# Editing an antibody Fv against a putative Se/S carrier protein

Our target was a bacterial protein, annotated as a putative Se/S carrier protein-like domain-containing protein. The site we will look at combined a loop carrying an aspartate with the beginning of a helix and a hydrophobic patch on nearby strands.

Here is the target, possibly one domain of the full protein: MAQGVILFPSIHFALRAEKLVKQKGILHKLIPVPRHLSSDCGVCLRVPWEKKEEVLGILGQGSVKVDGAHPLPDKS

And here is the starting Fv: VH: EVQLVQSGAEVKKPGSSVKVSCKASGGTIKNSNISWVRQAPGQGLEWMGGIITILDSTNYAQKFQGRVTITADESTSTAYMELSSLRSEDTAVYYCARLGSDPTGIISWGQGTLVTVSS VL: NFMLTQPHSVSESPGKTVTISCTRSSGSIGSYNVYWYQQRPGSAPTTVIYRNNERPSGVPDRFSGSIDSSSNSASLTISGLKTEDEADYYCQSSYNSGKHWVFGGGTKLTVL

Here is the predicted structure of the unmutated complex.
């Protein structure tokens, strides 16, 4: 299952995002920002990449600011 | 409004260790990034390291790797920085700084802790 | 992994405008947010600009921040200078996914 991450401008938005995504029953985890990406808050939300557009829609409806969305490399 | 209150000034001998505390008052450190920054007399600000408390993840400046340990105790809303093998050049004011869970991402500073290393 | 270079000192008269530069030696200034801190003698730093150009509540709008990609630098501009603005000013940015901080060398602002 391909994974991706959502980046946030602050921990506040990362925590709000986790709450909203959890309420919708989407698989997720707060993780450290990967080496190849950058963020002030150091925390990002990992989600299934096939759910990316659904997650961004949920976050937009909840007025959660995001700094971007990025696929994660395969672990092959 | 969360305020950061640090432990009092310390006088240490070379070769010993110091542990400085940083307590969040009026809030919690649970959802915070805490950084430690020092300032030698007449000098600029120098980043030592930090902790992302929700992930229990630490990062250290290479200069201090092996001598600094940063921890957090969420039950007391307190972060700690311990610096070992002290030398006279470690004489400085040590600050904690917090990037909290507030929506602005503003960094708040503790009042500073003077650590003097002298024989 | 990189340096932030600030002028060592600047001075200007009350009522005038000063700009303090902060030049990044490698990597793009635009890849990581820049923060500005004010430190008066004997006091802890306080944040006057966050996320390149935003002001905390209580910081006057005569303080402004900007980014210039062509010179790979950030700037703090203080208009309508007051004697209370006399302080040291530090820029700060980051690297390694935002996990590591780097401070500029600091600028002493004198208001004559």
């Amino acid at each position: 299952m391909a994974q991706g991450v959502i980046l946030f401008p602050s921990i506040h938005f990362a925590l709000r995002a986790e709450k909203l995504v959890k309420q919708k029953g989407i698989l997720h985890k707060l993780i450290p920002v990967p080496r190849h990406l950058s963020s002030d808050c150091g925390v990002c939300l990992r989600v299934p990449w096939e759910k990316k557009e659904e997650v961004l829609g949920i976050l937009g409806q909840g007025s959660v600011k995001v700094d971007g969305a990025h696929p994660l490399p395969d672990k092959s | 409004e969360v305020q950061l209150v640090q432990s009092g000034a310390e006088v240490k001998k070379p070769g010993s260790s110091v542990k400085v505390s940083c307590k969040a008052s009026g809030g919690t450190i649970k959802n915070s990034n805490i950084s430690w920054v020092r300032q030698a007399p007449g000098q600029g600000l120098e980043w030592m390291g930090g902790i992302i408390t929700i992930l229990d993840s630490t990062n250290y400046a290479q200069k201090f790797q092996g001598r600094v340990t940063i921890t957090a105790d969420e039950s007391t809303s307190t972060a700690y920085m311990e610096l070992s093998s002290l030398r006279s050049e470690d004489t400085a004011v040590y600050y904690c700084a917090r990037l909290g869970s507030d929506p602005t991402g503003i960094i708040s500073w503790g009042q500073g802790t003077l650590v003097t290393v002298s024989s | 992994n990189f340096m932030l270079t600030q002028p060592h000192s600047v001075s200007e008269s009350p009522g005038k405008t000063v700009t303090i530069s902060c030049t990044r030696s490698s990597g793009s200034i635009g890849s990581y947010n820049v923060y500005w801190y004010q430190q008066r003698p004997g006091s802890a730093p306080t944040t006057v600009i966050y996320r390149n150009n935003e002001r905390p509540s209580g910081v006057p709008d005569r303080f402004s921040g900007s980014i210039d990609s062509s010179s790979n630098s950030a700037s703090l501009t203080i208009s309508g200078l007051k004697t209370e603005d006399e302080a040291d000013y530090y820029c700060q940015s980051s690297y390694n996914s935002g996990k590591h901080w780097v401070f500029g060398g600091g600028t002493k602002l004198t208001v004559l």

The structures were predicted, and every effect I describe rests on a computed rating of the interface, with nothing measured. Binder residues carry a VH or VL label, all others belong to the target, and numbering runs sequentially along each chain.

## Round 1: VH G105->P

We begin in CDR-H3, where VH G105 only grazed S10. With proline there, predicted affinity was about the same, and the starting design remained the current lead. Proline brushed P9 and S10, while VL S31 lost its backbone hydrogen bond to S38. Apparently glycine's flexibility was dispensable here.

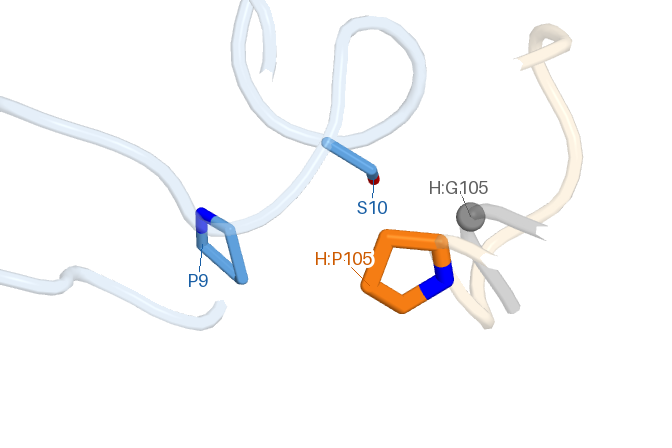
VH G105->P, with the old residue in gray, the new in orange, and target P9 and S10 in blue. Here and below, any dashes link polar atoms that lie close in one sampled model; some don't hold up in repeat predictions, and the text doesn't count them.

## Round 2: VH L99->R

In the same loop, VH L99 rested against D40 and C41. Arginine came out ahead in the prediction and was carried forward. It still lay against D40, and the backbone of VH P103 gained a hydrogen bond to S10. A positive charge plausibly suited the acidic neighbor better than leucine did, although no salt bridge appeared between them.

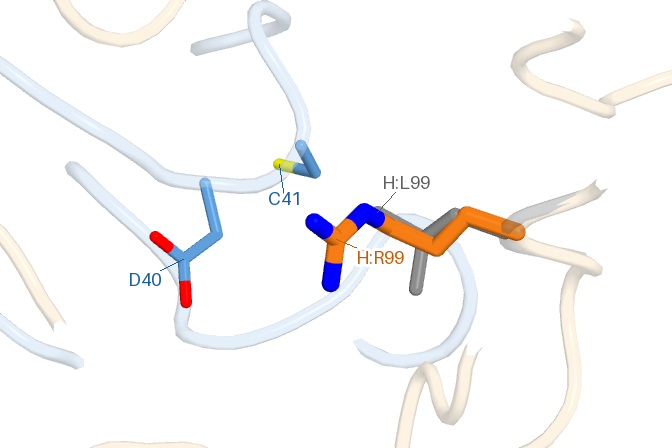
VH L99->R beside target D40 and C41.

## Round 3: VH S101->A

VH S101, also in CDR-H3, hydrogen-bonded to H12 through its backbone. Alanine was level with the current lead by the score, so serine stayed. The bond survived, which suggests that the hydroxyl contributed little.

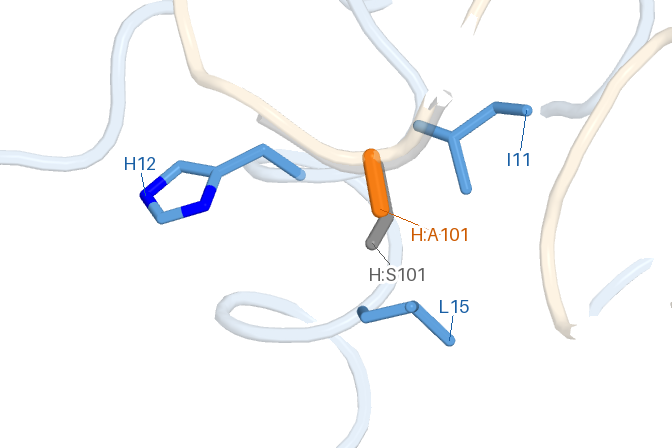
VH S101->A with target I11, H12 and L15.

## Round 4: VH D102->L

Next door, VH D102 made only glancing contact with S10 and H12. Predicted affinity decreased sharply with leucine, and the edit was dropped. The binder could no longer be placed reliably, so we have no contacts to interpret. Perhaps aspartate supported the loop's shape or favored a position exposed to water.

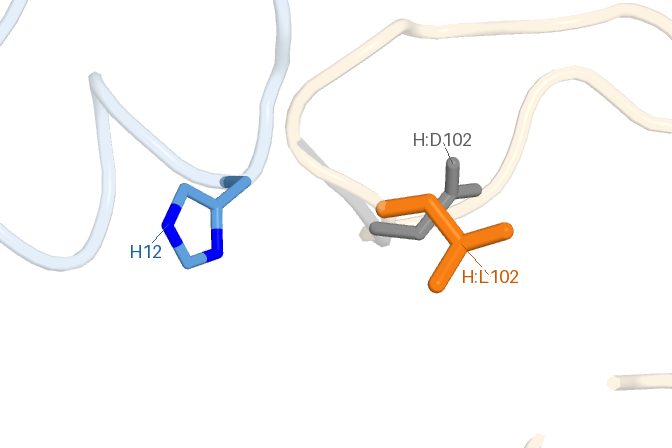
VH D102->L with target H12.

## Round 5: VH G105->Q

Now back to VH G105, at the fringe of S10. The glutamine variant was expected to be a far weaker binder and was set aside. It yielded no dependable binding arrangement. Since compact proline had been tolerated in the starting design, a longer polar side chain may have lacked room.

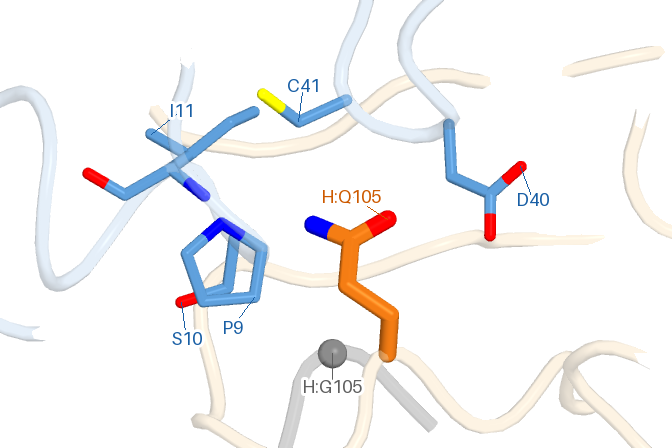
VH G105->Q with target P9, S10, I11, D40 and C41.

## Round 6: VH G100->S

VH G100 in CDR-H3 lightly touched I11. Serine left predicted affinity essentially unchanged and was not kept. It found no consistent partner on the target. VH R99 gained a hydrogen bond to the D40 backbone while VH S101 lost its bond to H12, so the changes may have cancelled.

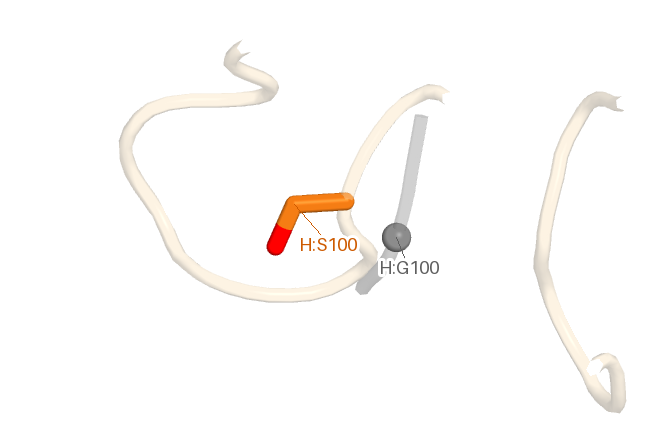
VH G100->S, with no target residue near enough to show.

## Round 7: VL S97->G

Let us cross to CDR-L3. VL S97 sat against V33 and hydrogen-bonded to the backbones of P34, R35, L37 and S39. With glycine, predicted affinity increased, and this became the current lead.

Glycine itself only skimmed that loop, but other residues engaged: VL N96 met R35, VL Y32 hydrogen-bonded to the L37 backbone, and VH L55 reached L30. Removing the side chain probably let the surrounding interface settle more favorably.

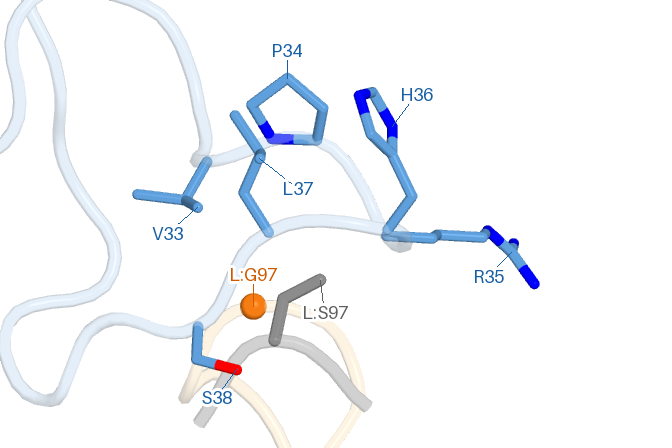
VL S97->G along the target loop from V33 to S38.

## Round 8: VH I54->L

In CDR-H2, VH I54 leaned on L15 of the target helix. Its isomer leucine was superior by the score and joined the current lead. The L15 contact remained, and VH R99 gained a hydrogen bond to the D40 backbone. Moving the side chain's branch outward may have improved the fit to this hydrophobic patch.

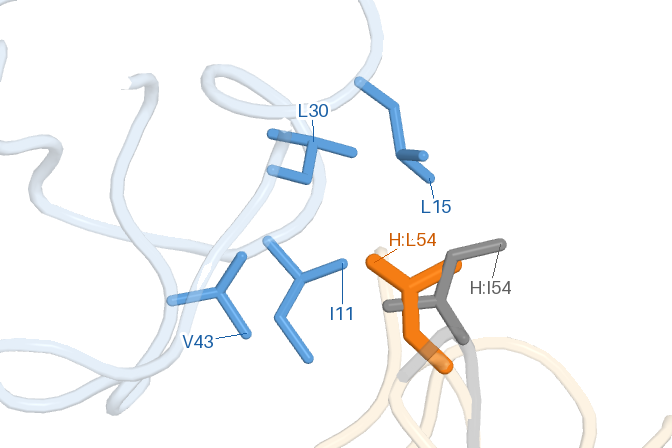
VH I54->L among target I11, L15, L30 and V43.

## Round 9: VL Y32->H

VL Y32 in CDR-L1 pressed against S38 and hydrogen-bonded to the L37 backbone. Predicted affinity was higher with histidine, which was retained. It kept the S38 contact but gave up the hydrogen bond, so the contacts do not explain the gain. Possibly something smaller than tyrosine was easier to accommodate.

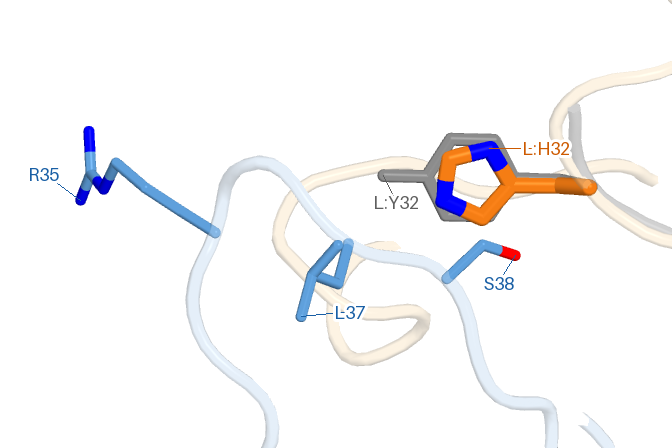
VL Y32->H near target R35, L37 and S38.

## Round 10: VH S32->Y

Over in CDR-H1, VH S32 just reached I11. Tyrosine came out behind in the prediction, and serine stayed. The ring made no more of I11 than serine had, and VH S101 lost its bond to H12. The added bulk may have disturbed CDR-H3 while offering nothing in return.

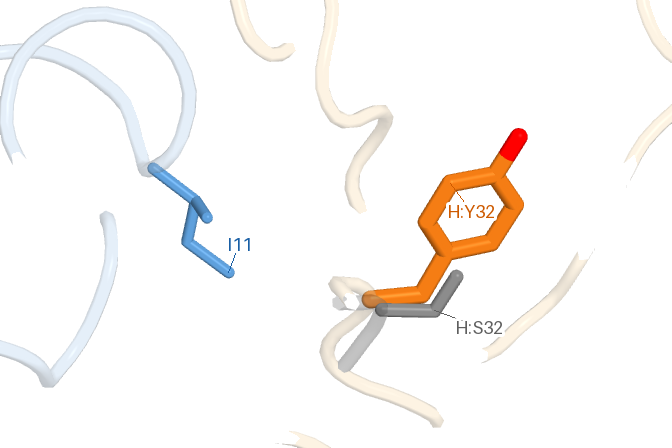
VH S32->Y beside target I11.

## Round 11: VL G98->A

VL G98 in CDR-L3 lay loosely alongside L37, S39 and D40. The alanine variant was expected to bind about equally well, leaving the current lead in place. Its methyl group nestled against S39, a contact that was apparently too modest to matter.

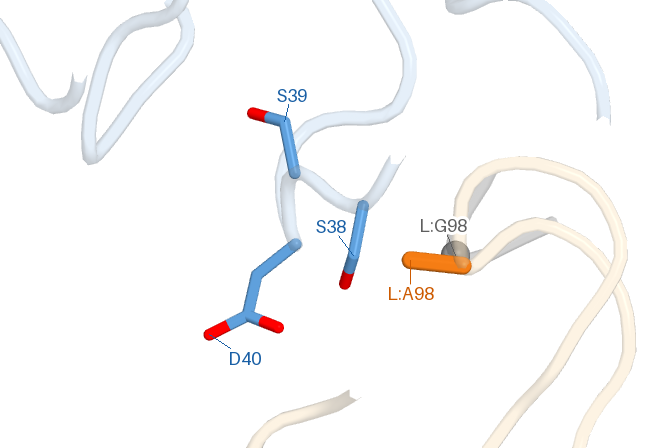
VL G98->A with target S38, S39 and D40.

## Round 12: VH S101->T

We return to VH S101 and its backbone bond to H12. Threonine made no appreciable difference to predicted affinity and was not adopted. The bond persisted, as it had with alanine, again suggesting that the main chain did the work.

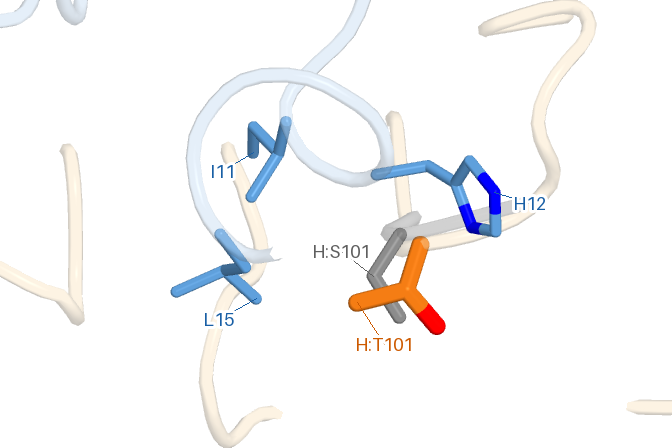
VH S101->T near target I11, H12 and L15.

## Round 13: VH P103->E

VH P103 in CDR-H3 lay against H12 and F13, its backbone bonded to S10. Glutamate roughly tied in the prediction, so proline remained. All those contacts held, although VH S101 lost its bond to H12. Glutamate's methylene groups may have stood in for the proline ring.

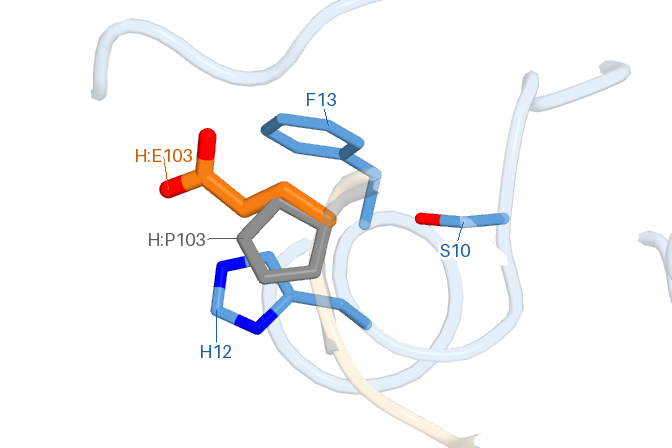
VH P103->E with target S10, H12 and F13.

## Round 14: VL H32->G

VL H32 rested on S38. With glycine, predicted affinity held about steady, and the current lead kept histidine. Only a faint touch on S38 remained. This suggests that the gain in round 9 owed more to removing tyrosine than to anything histidine supplied.

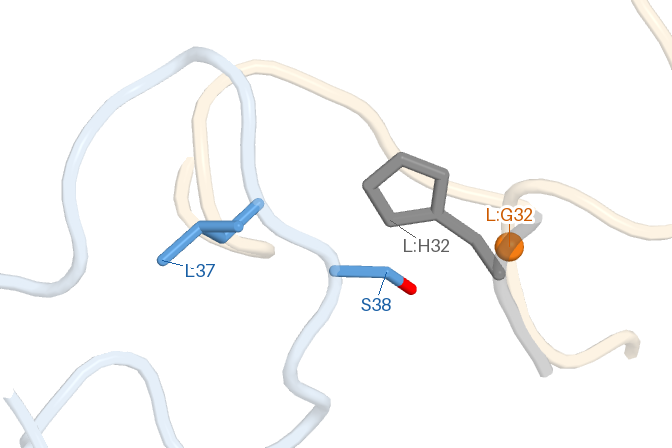
VL H32->G beside target L37 and S38.

## Round 15: VL G97->Q

By this stage, VL G97 formed backbone-to-backbone hydrogen bonds with R35 and L37. Glutamine was far inferior by the score and was discarded. It lay against P34 and R35 without those bonds. VL G98 gained a backbone bond to S38, but VL S31 lost its own, VL N96 left R35, and VH L55 left L30. The long side chain probably held the loops apart, consistent with glycine also outranking serine.

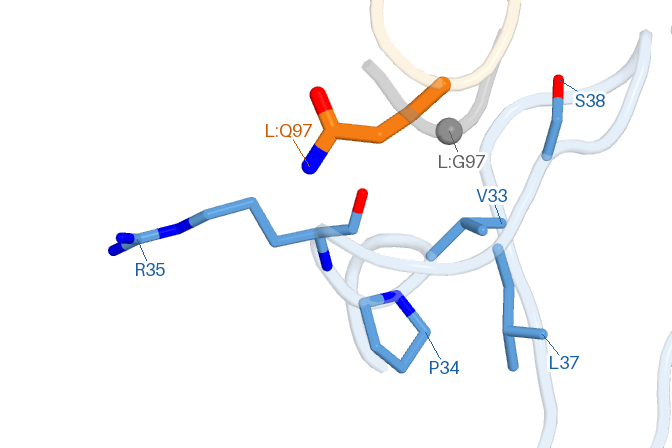
VL G97->Q with target V33, P34, R35, L37 and S38.

## The design with VH L99->R, VH I54->L, VL S97->G and VL Y32->H

The best design overall was the current lead from round 9. With these four edits, it was expected to be a much stronger binder than the start, and its interface was modelled with confidence.

Here is its sequence: VH: EVQLVQSGAEVKKPGSSVKVSCKASGGTIKNSNISWVRQAPGQGLEWMGGIITLLDSTNYAQKFQGRVTITADESTSTAYMELSSLRSEDTAVYYCARRGSDPTGIISWGQGTLVTVSS VL: NFMLTQPHSVSESPGKTVTISCTRSSGSIGSHNVYWYQQRPGSAPTTVIYRNNERPSGVPDRFSGSIDSSSNSASLTISGLKTEDEADYYCQSSYNGGKHWVFGGGTKLTVL

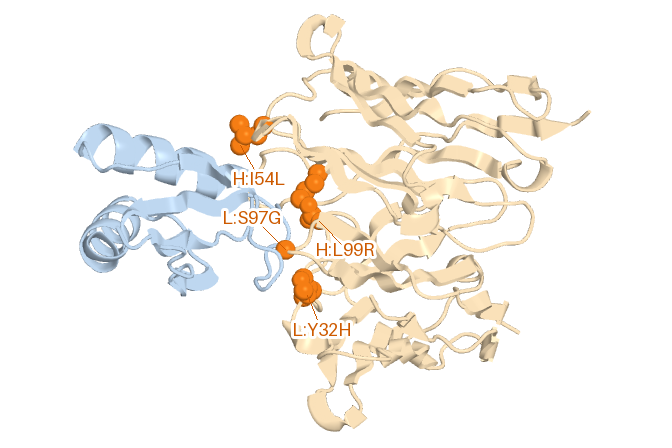
The final complex, with the target in pale blue, the binder in pale orange, and side chains that differ from the start as orange spheres.

## What this target wants from a binder

So what should we take away? Around D40, the predictions favored positive charges and hydrogen-bond donors. VL R51 formed salt bridges to D40 and D67, VL N33 and VL Y35 hydrogen-bonded to D40, and VH R99 bonded to its backbone. Of these, only the VH position was varied.

On the hydrophobic patch, they favored aliphatic side chains, with VH L54 covering L15 and V43, and the unedited VH L55 covering L30 through P32 and V43. Along the target loop, they favored close approach: glycine at VL 97 for backbone pairing, and something smaller than tyrosine at VL 32.

At the helix, VH S101 and VH P103 supplied backbone hydrogen bonds and tolerated the substitutions tried. The predictions argued against tyrosine at VH 32, and strongly against leucine at VH 102 or glutamine at VH 105 or VL 97. Even a residue that hardly touched the target could leave little freedom for an edit.